User: Which surface of 5-formyltetrahydrofolate cyclo-ligase, from Gammaproteobacteria, does this 63-residue minibinder cover? Here are the two starting sequences.
Target (possibly one domain of the protein): MDPVTRQRASLAVNSRVSRLAAFRRARHVAAYVGSKGEIDPMPLLYMAHLMGKACYLPVLHPFLPSRLWFMRWTPDMPMVANRFGIPEPPCDIALRRGAQWMDLILMPLLGFDRHCHRLGMGGGFYDRTLAFTRGRRLLRRPLLIGLAHDAQRCEDLPVAPWDVSPHMIVTPTACVACHT
Starting binder, the first parent sequence: MKDYDKMTNEELAAAFREYKRRNPGDPEFAENMSRVLDELIERPGAKKLARALLRELLRALRR

This is the structural model for those sequences.
Amino acid sequence: MDPVTRQRASLAVNSRVSRLAAFRRARHVAAYVGSKGEIDPMPLLYMAHLMGKACYLPVLHPFLPSRLWFMRWTPDMPMVANRFGIPEPPCDIALRRGAQWMDLILMPLLGFDRHCHRLGMGGGFYDRTLAFTRGRRLLRRPLLIGLAHDAQRCEDLPVAPWDVSPHMIVTPTACVACHT
Amino acid sequence: MKDYDKMTNEELAAAFREYKRRNPGDPEFAENMSRVLDELIERPGAKKLARALLRELLRALRR
């Protein structure tokens, strides 16, 4: 996908997310740095910061494999690429917020289906980090939103017991809300 | 699973260092130490301790 097409798709997705009541109400918002053709939520996260929301980005867990921490982020922070080439804010445990204390978490994916099942990057990072959400229908937060291109829509994706599905998928053309 | 939320900061640090001494290579050791750190960062005034314990843990795990 060329950079202009990705940029237009990201703008459309970010605009749709910005209009959600859940986004407007959220005080603590976690996103990700879009890479390798992914929808890029960083312009939305910058807007969230300007609105006075506390913003967070993932860093690789400093000692657990296949796990993330969410670090407080502000636009003035230096960013350093991790071993996968993804920019991270400084890893300071004092600036960490537990995923269970987020209002909204924006998640990348490789594919999704009409039931909000997602195909992840294969490392299980979000599945392990968000495992506490599985089977917890009484949890009202965090709201998990997958961001995707329309072309990433699949038919029925396989689901394992440890998979974490977002509550909603947002594409340039649609918001797909799923049962929780 | 330990009731870390019922321990004082001193008890958490002691438990952290005891587990490190016994079994630094055990995957469950790292999980338990992550939970100790998670508990400390939620407490007022415990962030310096959490940083110090994280540095100790990373040194131990580098081996």

Model: It covers a greasy patch with a charged rim. The target's F63 and I93 form the nonpolar middle, with P62, L64, W69 and A94 nearby and W101 further along. H61 adds a polar spot, while R67, R96 and D92 supply charge. The binder meets this patch with helices 2 and 3. Its L37, I41, A50, L54, L57, L58 and L61 supply nonpolar contacts, and its E31, D38 and R51 pair with R67, R96 and D92 respectively. These structures and effects are all computed by a structure prediction model, not measured, and real binding may differ.

User: Start early in helix 2, where the binder's A30 packs on the target's F63. With respect to the target, does the A30->P mutant bind more tightly than the parent sequence?

Model: No, predicted binding is essentially unchanged, so the parent sequence stays as it is. P30 still packs on F63. Both side chains are small and nonpolar, which probably explains why the swap costs nothing here.

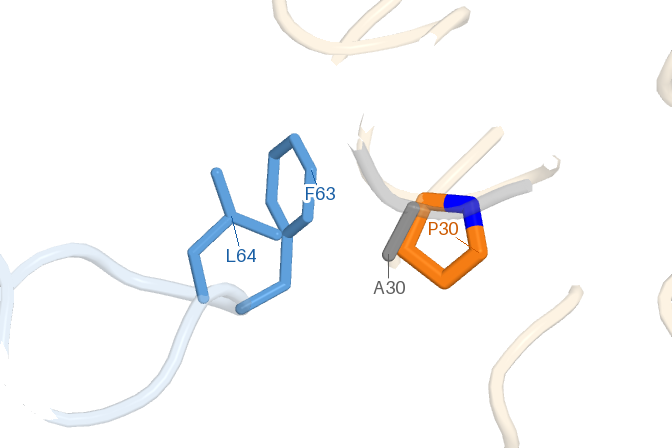
Close-up of A30->P, with the old side chain in gray, the new one in orange and the target's F63 and L64 in blue. Throughout, dashed lines are the polar contacts of just the one model drawn; the text counts only contacts that most of the models share.

User: Near the end of helix 2, the binder's E42 packs on the target's W101. E42->H: keep or toss, binding-wise?

Model: Either; binding is predicted to be unaffected, and the parent sequence keeps E42. H42 still packs on W101 and adds a hydrogen bond to it. Elsewhere, the binder's S34 loses its hydrogen bond to H61 and L58 loses its contact with P62. Those losses may offset the gain.

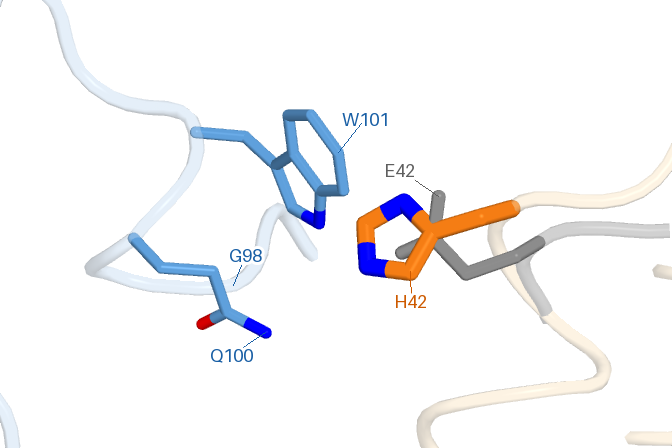
Close-up of E42->H beside the target's G98, Q100 and W101.

User: Back to position 30, this time removing the side chain altogether. Would the A30->G mutant be preferred over the parent sequence for engaging the target?

Model: Yes, it is predicted to bind better, and G30 joins the parent sequence. The contacts don't clearly say why. A30 packs on F63, whereas G30, with no side chain, only grazes F63 and L64. The one gain is at a distance, where the binder's L54 now reaches P62.

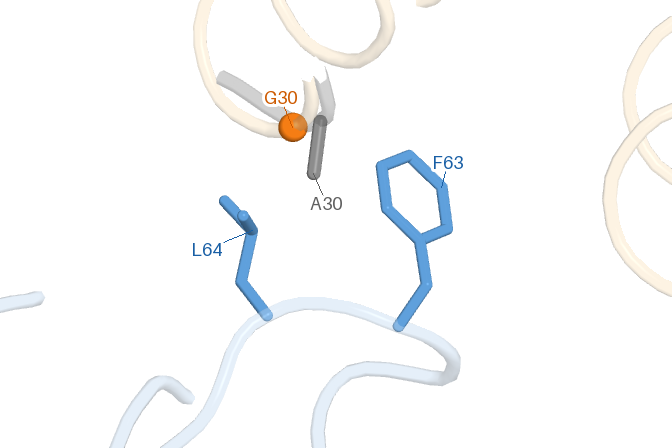
Close-up of A30->G beside the target's F63 and L64.

User: Now a double mutant. The binder's I41, in helix 2, packs on the target's I93 and R96; R51, in helix 3, packs on I93 and forms a salt bridge with D92. Does the binder bind the target better with I41->E/R51->E?

Model: No, much worse, according to the predictions, so both mutations are dropped. The model finds no placement it trusts for this mutant, which leaves no new contacts to read. A likely problem is charge: E51 would put a negative side chain where a positive one pairs with the acidic D92. The two mutations come together, so neither can be blamed alone.

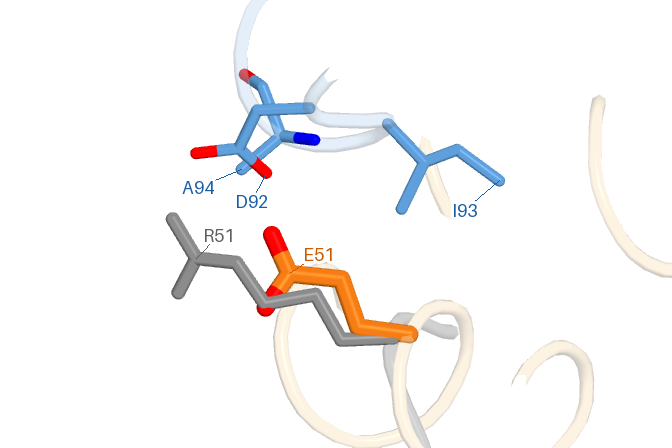
Close-up of R51->E, from the double mutant laid onto the earlier design's pose, beside the target's D92, I93 and A94.

User: In the middle of the binder's contact stretch on helix 2, S34 hydrogen-bonds to the target's H61 and packs on F63. Judge the S34->D mutant: does binding to the target drop?

Model: No, it is expected to climb, and D34 enters the parent sequence alongside G30. D34 keeps the hydrogen bond to H61, adds one to W69, and packs on H61, F63 and L64. L54 loses its contact with P62, but the richer polar contacts at position 34 probably outweigh that.

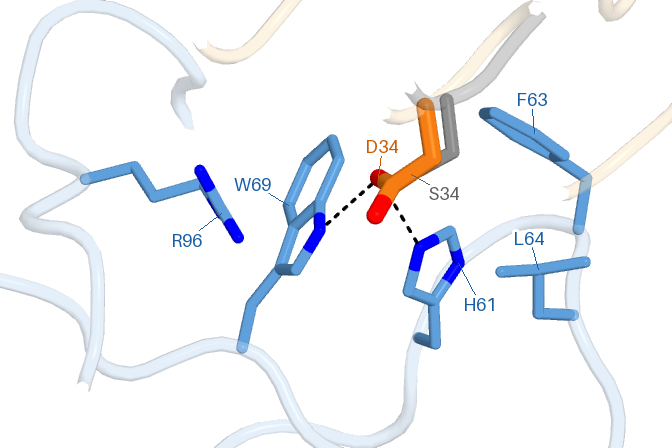
Close-up of S34->D beside the target's H61, F63, L64, W69 and R96.

User: Another pair, this time swapping charged residues for nonpolar ones. How would E42->L/R51->V change the binder's engagement with the target?

Model: It is predicted to weaken engagement severely, so the parent sequence keeps E42 and R51. In that parent, E42 packs on W101, while R51 packs on I93 and pairs with D92. The mutant has no reliable modelled pose, so its own contacts are unknown. V51 carries no charge and cannot form the salt bridge with D92, a plausible part of the loss, though the pair doesn't separate the two effects.

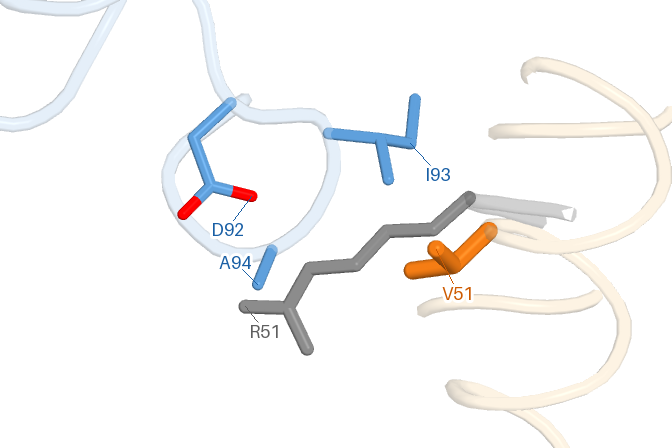
Close-up of R51->V, from the double mutant, beside the target's D92, I93 and A94.

User: What about a residue off the interface? The binder's N23 sits in the loop before helix 2 and has no steady contact with the target. With respect to the target, does the N23->D mutant bind more tightly than the parent sequence?

Model: No; binding is predicted to be weaker, and N23 stays. D23 doesn't touch the target steadily either, yet contacts shift elsewhere. The binder's D34 gains a salt bridge with R96 and packs on W69, as does L37. In exchange, D34 loses its packing on F63 and L64, and L58 loses F63. Less nonpolar contact around F63 may be the cost, but how a loop mutation brings this about is unclear.

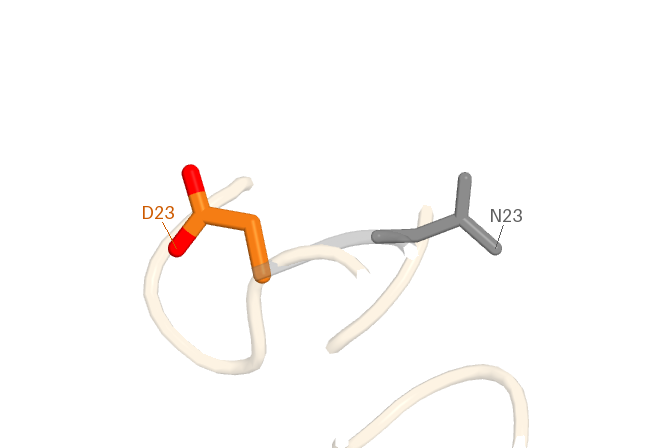
Close-up of N23->D, with the old binder laid onto the new pose; no target residue is close enough to be drawn.

User: Helix 3 also has a residue without steady target contact, A52. A52->E: keep or toss, binding-wise?

Model: Either. Predicted binding holds level, and the parent sequence retains A52. E52 makes no steady contact with the target, so the added size and charge probably have little there to help or disturb.

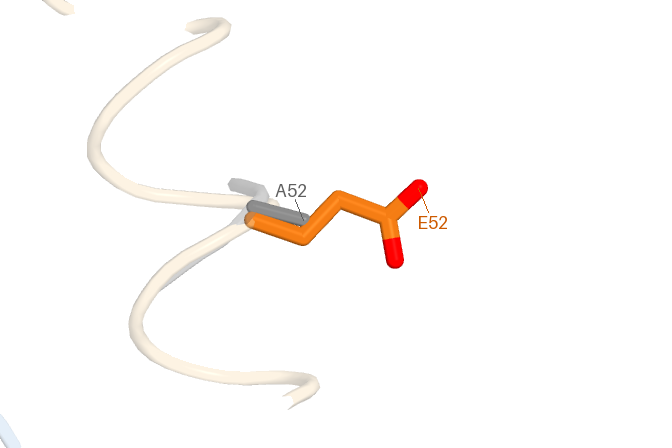
Close-up of A52->E; no target residue is close enough to be drawn.

User: The next mutant puts alanine back at position 30 and also changes G25, a loop residue with no steady target contact. Would G25->K/G30->A be preferred over the parent sequence for engaging the target?

Model: Yes, by a large margin in the predictions. The parent sequence now carries K25, A30 and D34. A30 packs on F63 again, where G30 only grazes it and L64; K25 makes no steady contact, and L58 loses its hold on F63. The restored nonpolar contact may help, but the mutations arrive together, so the gain can't be assigned to either one.

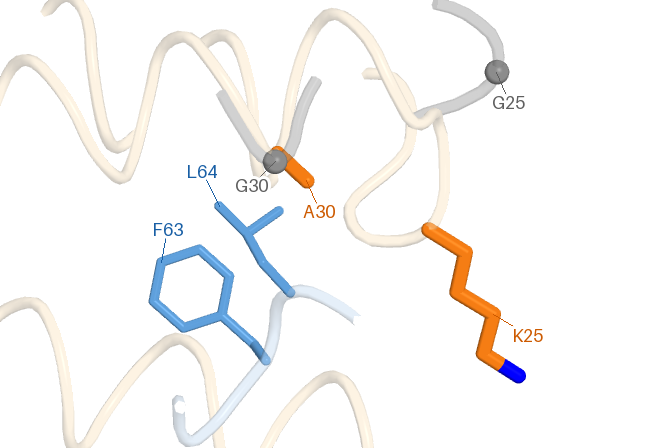
Close-up of G30->A/G25->K beside the target's F63 and L64.

User: D34 now hydrogen-bonds to the target's H61 and W69 and packs on H61, F63 and L64. Glutamate has the same charge on a longer side chain. Does the binder bind the target better with D34->E?

Model: No, far worse, the model expects, so D34 remains. E34 keeps both hydrogen bonds and even gains a salt bridge with R96, but it loses L64. Elsewhere, A30 picks up L64, while E42 loses W101 and K47 loses its hydrogen bond to the backbone of A94. The extra length probably suits this spot poorly, since the charge is the same.

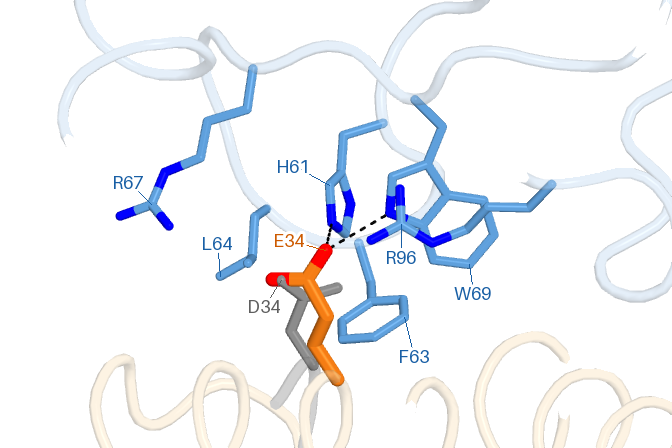
Close-up of D34->E beside the target's H61, F63, L64, R67, W69 and R96.

User: One helix turn along is the binder's L37, packed on the target's F63 and I93. Judge the L37->V mutant: does binding to the target drop?

Model: Yes, it is predicted to drop sharply, and the parent sequence keeps L37. No trustworthy pose emerges for V37, so its contacts can't be compared. Valine is nonpolar too, but smaller, so it probably fills the space between F63 and I93 less well.

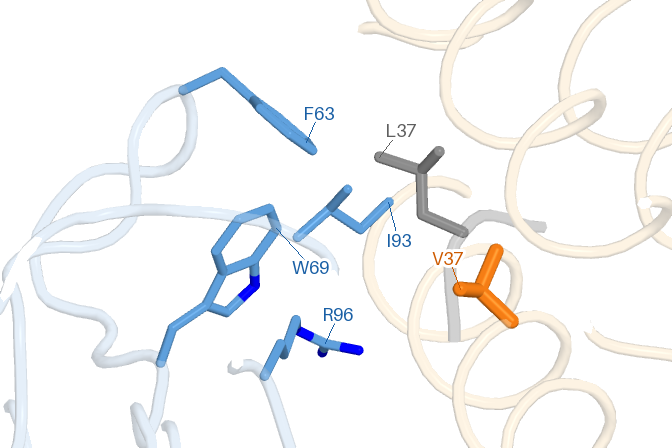
Close-up of L37->V beside the target's F63, W69, I93 and R96.

User: I41 packs on both I93 and R96 of the target. An acid there might pair with R96. How would I41->D, on its own, change the binder's engagement with the target?

Model: It is expected to weaken engagement greatly, so I41 stays. D41 does form the salt bridge with R96, but its packing on I93 is gone. L37 gains W69, while K47 loses its hydrogen bond to the backbone of A94. Swapping a nonpolar side chain for a charged one beside I93 probably costs more than the new salt bridge returns.

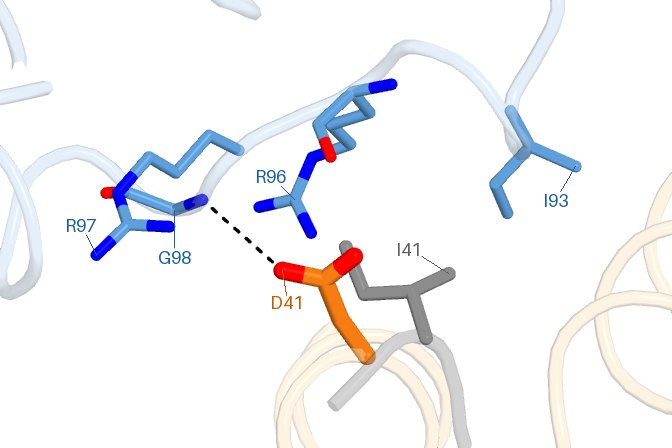
Close-up of I41->D beside the target's I93, R96, R97 and G98.

User: Next, reverse the charge at position 34 and also change A50, which packs on the target's I93 from helix 3. With respect to the target, does the D34->K/A50->S mutant bind more tightly than the parent sequence?

Model: No; binding is predicted to be much weaker, and both parent residues are retained. The model offers no dependable pose, so what K34 and S50 would touch is unknown. A positive side chain in place of D34, close to R96, is a likely liability. Still, S50 is polar where A50 meets I93, and the pair leaves the blame shared.

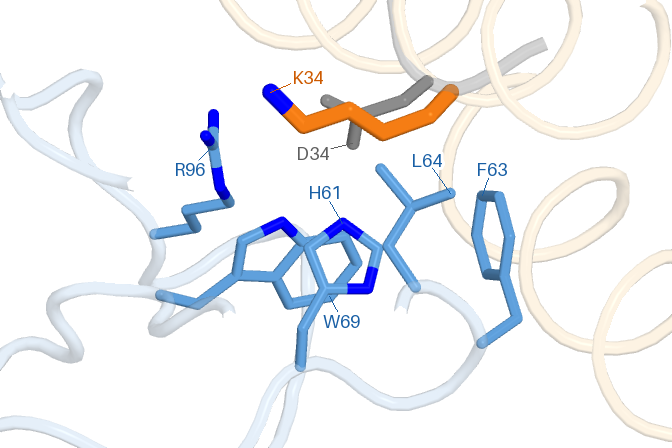
Close-up of D34->K, from the double mutant laid onto the earlier design's pose, beside the target's H61, F63, L64, W69 and R96.

User: With F63, L64 and W69 all near position 34, an aromatic residue is worth considering. D34->F: keep or toss, binding-wise?

Model: Toss; binding is predicted to worsen severely, and D34 stays. F34 gets no confident placement, so any new packing can't be judged. Phenylalanine's side chain cannot make the hydrogen bonds that D34 makes to H61 and W69, and it is much bulkier; either could account for the loss.

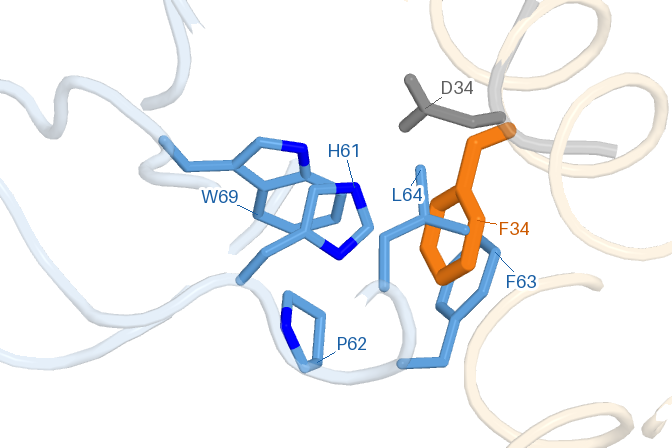
Close-up of D34->F, laid onto the earlier design's pose, beside the target's H61, P62, F63, L64 and W69.

User: Return to E42, on the target's W101, and take away only the charge. Would the E42->Q mutant be preferred over the parent sequence for engaging the target?

Model: No; neither is predicted to bind better, so E42 stays. Q42 is nearly the same size and still packs on W101, which suggests that the negative charge matters little here.

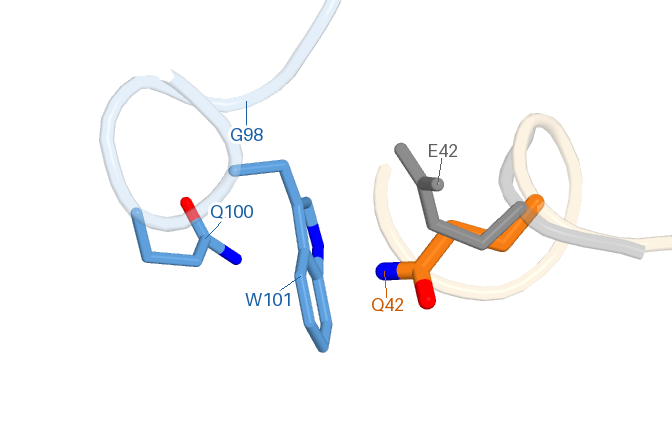
Close-up of E42->Q beside the target's G98, Q100 and W101.

User: Which sequence is the overall best, and how does it compare with the start?

Model: It is the parent sequence carrying K25, A30 and D34. Because A30 matches the starting residue, only G25->K and S34->D separate it from the start. It is predicted to bind far better, with a confidently modelled interface.
Overall best binder: MKDYDKMTNEELAAAFREYKRRNPKDPEFAENMDRVLDELIERPGAKKLARALLRELLRALRR

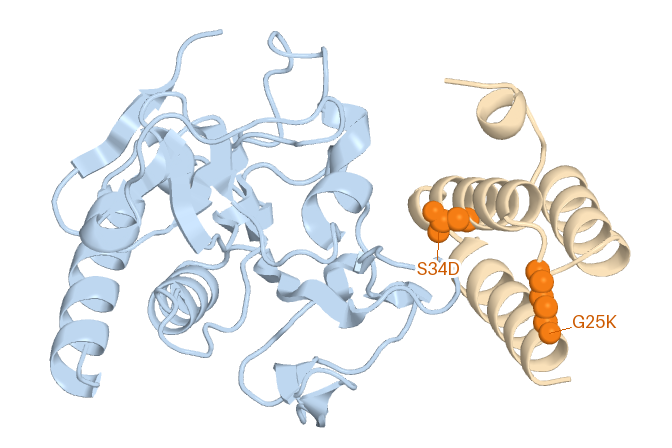
The whole final complex, with the target in pale blue, the binder in pale orange and the side chains that differ from the start as orange spheres.

User: So what does this target want from a binder?

Model: The predictions favor a nonpolar core set in a frame of well-placed charges. Position 34 gives the clearest lesson: a short acid that reaches H61 and W69 beats serine, while glutamate and phenylalanine fare far worse. Lysine does too, though only tested alongside A50->S.

Position 37 wants leucine's full size against F63 and I93; valine falls short. Position 41 wants a nonpolar side chain on I93, and aspartate fails there despite gaining a salt bridge with R96. At position 51, keep arginine for D92 and I93, with some caution, because both replacements came with a second mutation. A50 is similarly uncertain.

Position 42 is more forgiving: glutamate, glutamine and histidine all pack on W101 and rank alike, and leucine was tried only in a pair. Position 30 wants something small, but the preference between glycine and alanine may depend on the rest of the sequence. K25's own contribution is unresolved.

E31 with R67, D38 with R96, K47 on A94, and the leucines at 54, 57 and 58 around F63 and its neighbors also carry the modelled interface. None of them was varied, so keeping them is the cautious choice.

Avoid trading nonpolar contact for an extra salt bridge, and don't assume that loop residues are neutral: N23->D is predicted to hurt without touching the target, whereas A52->E, on helix 3, changes little.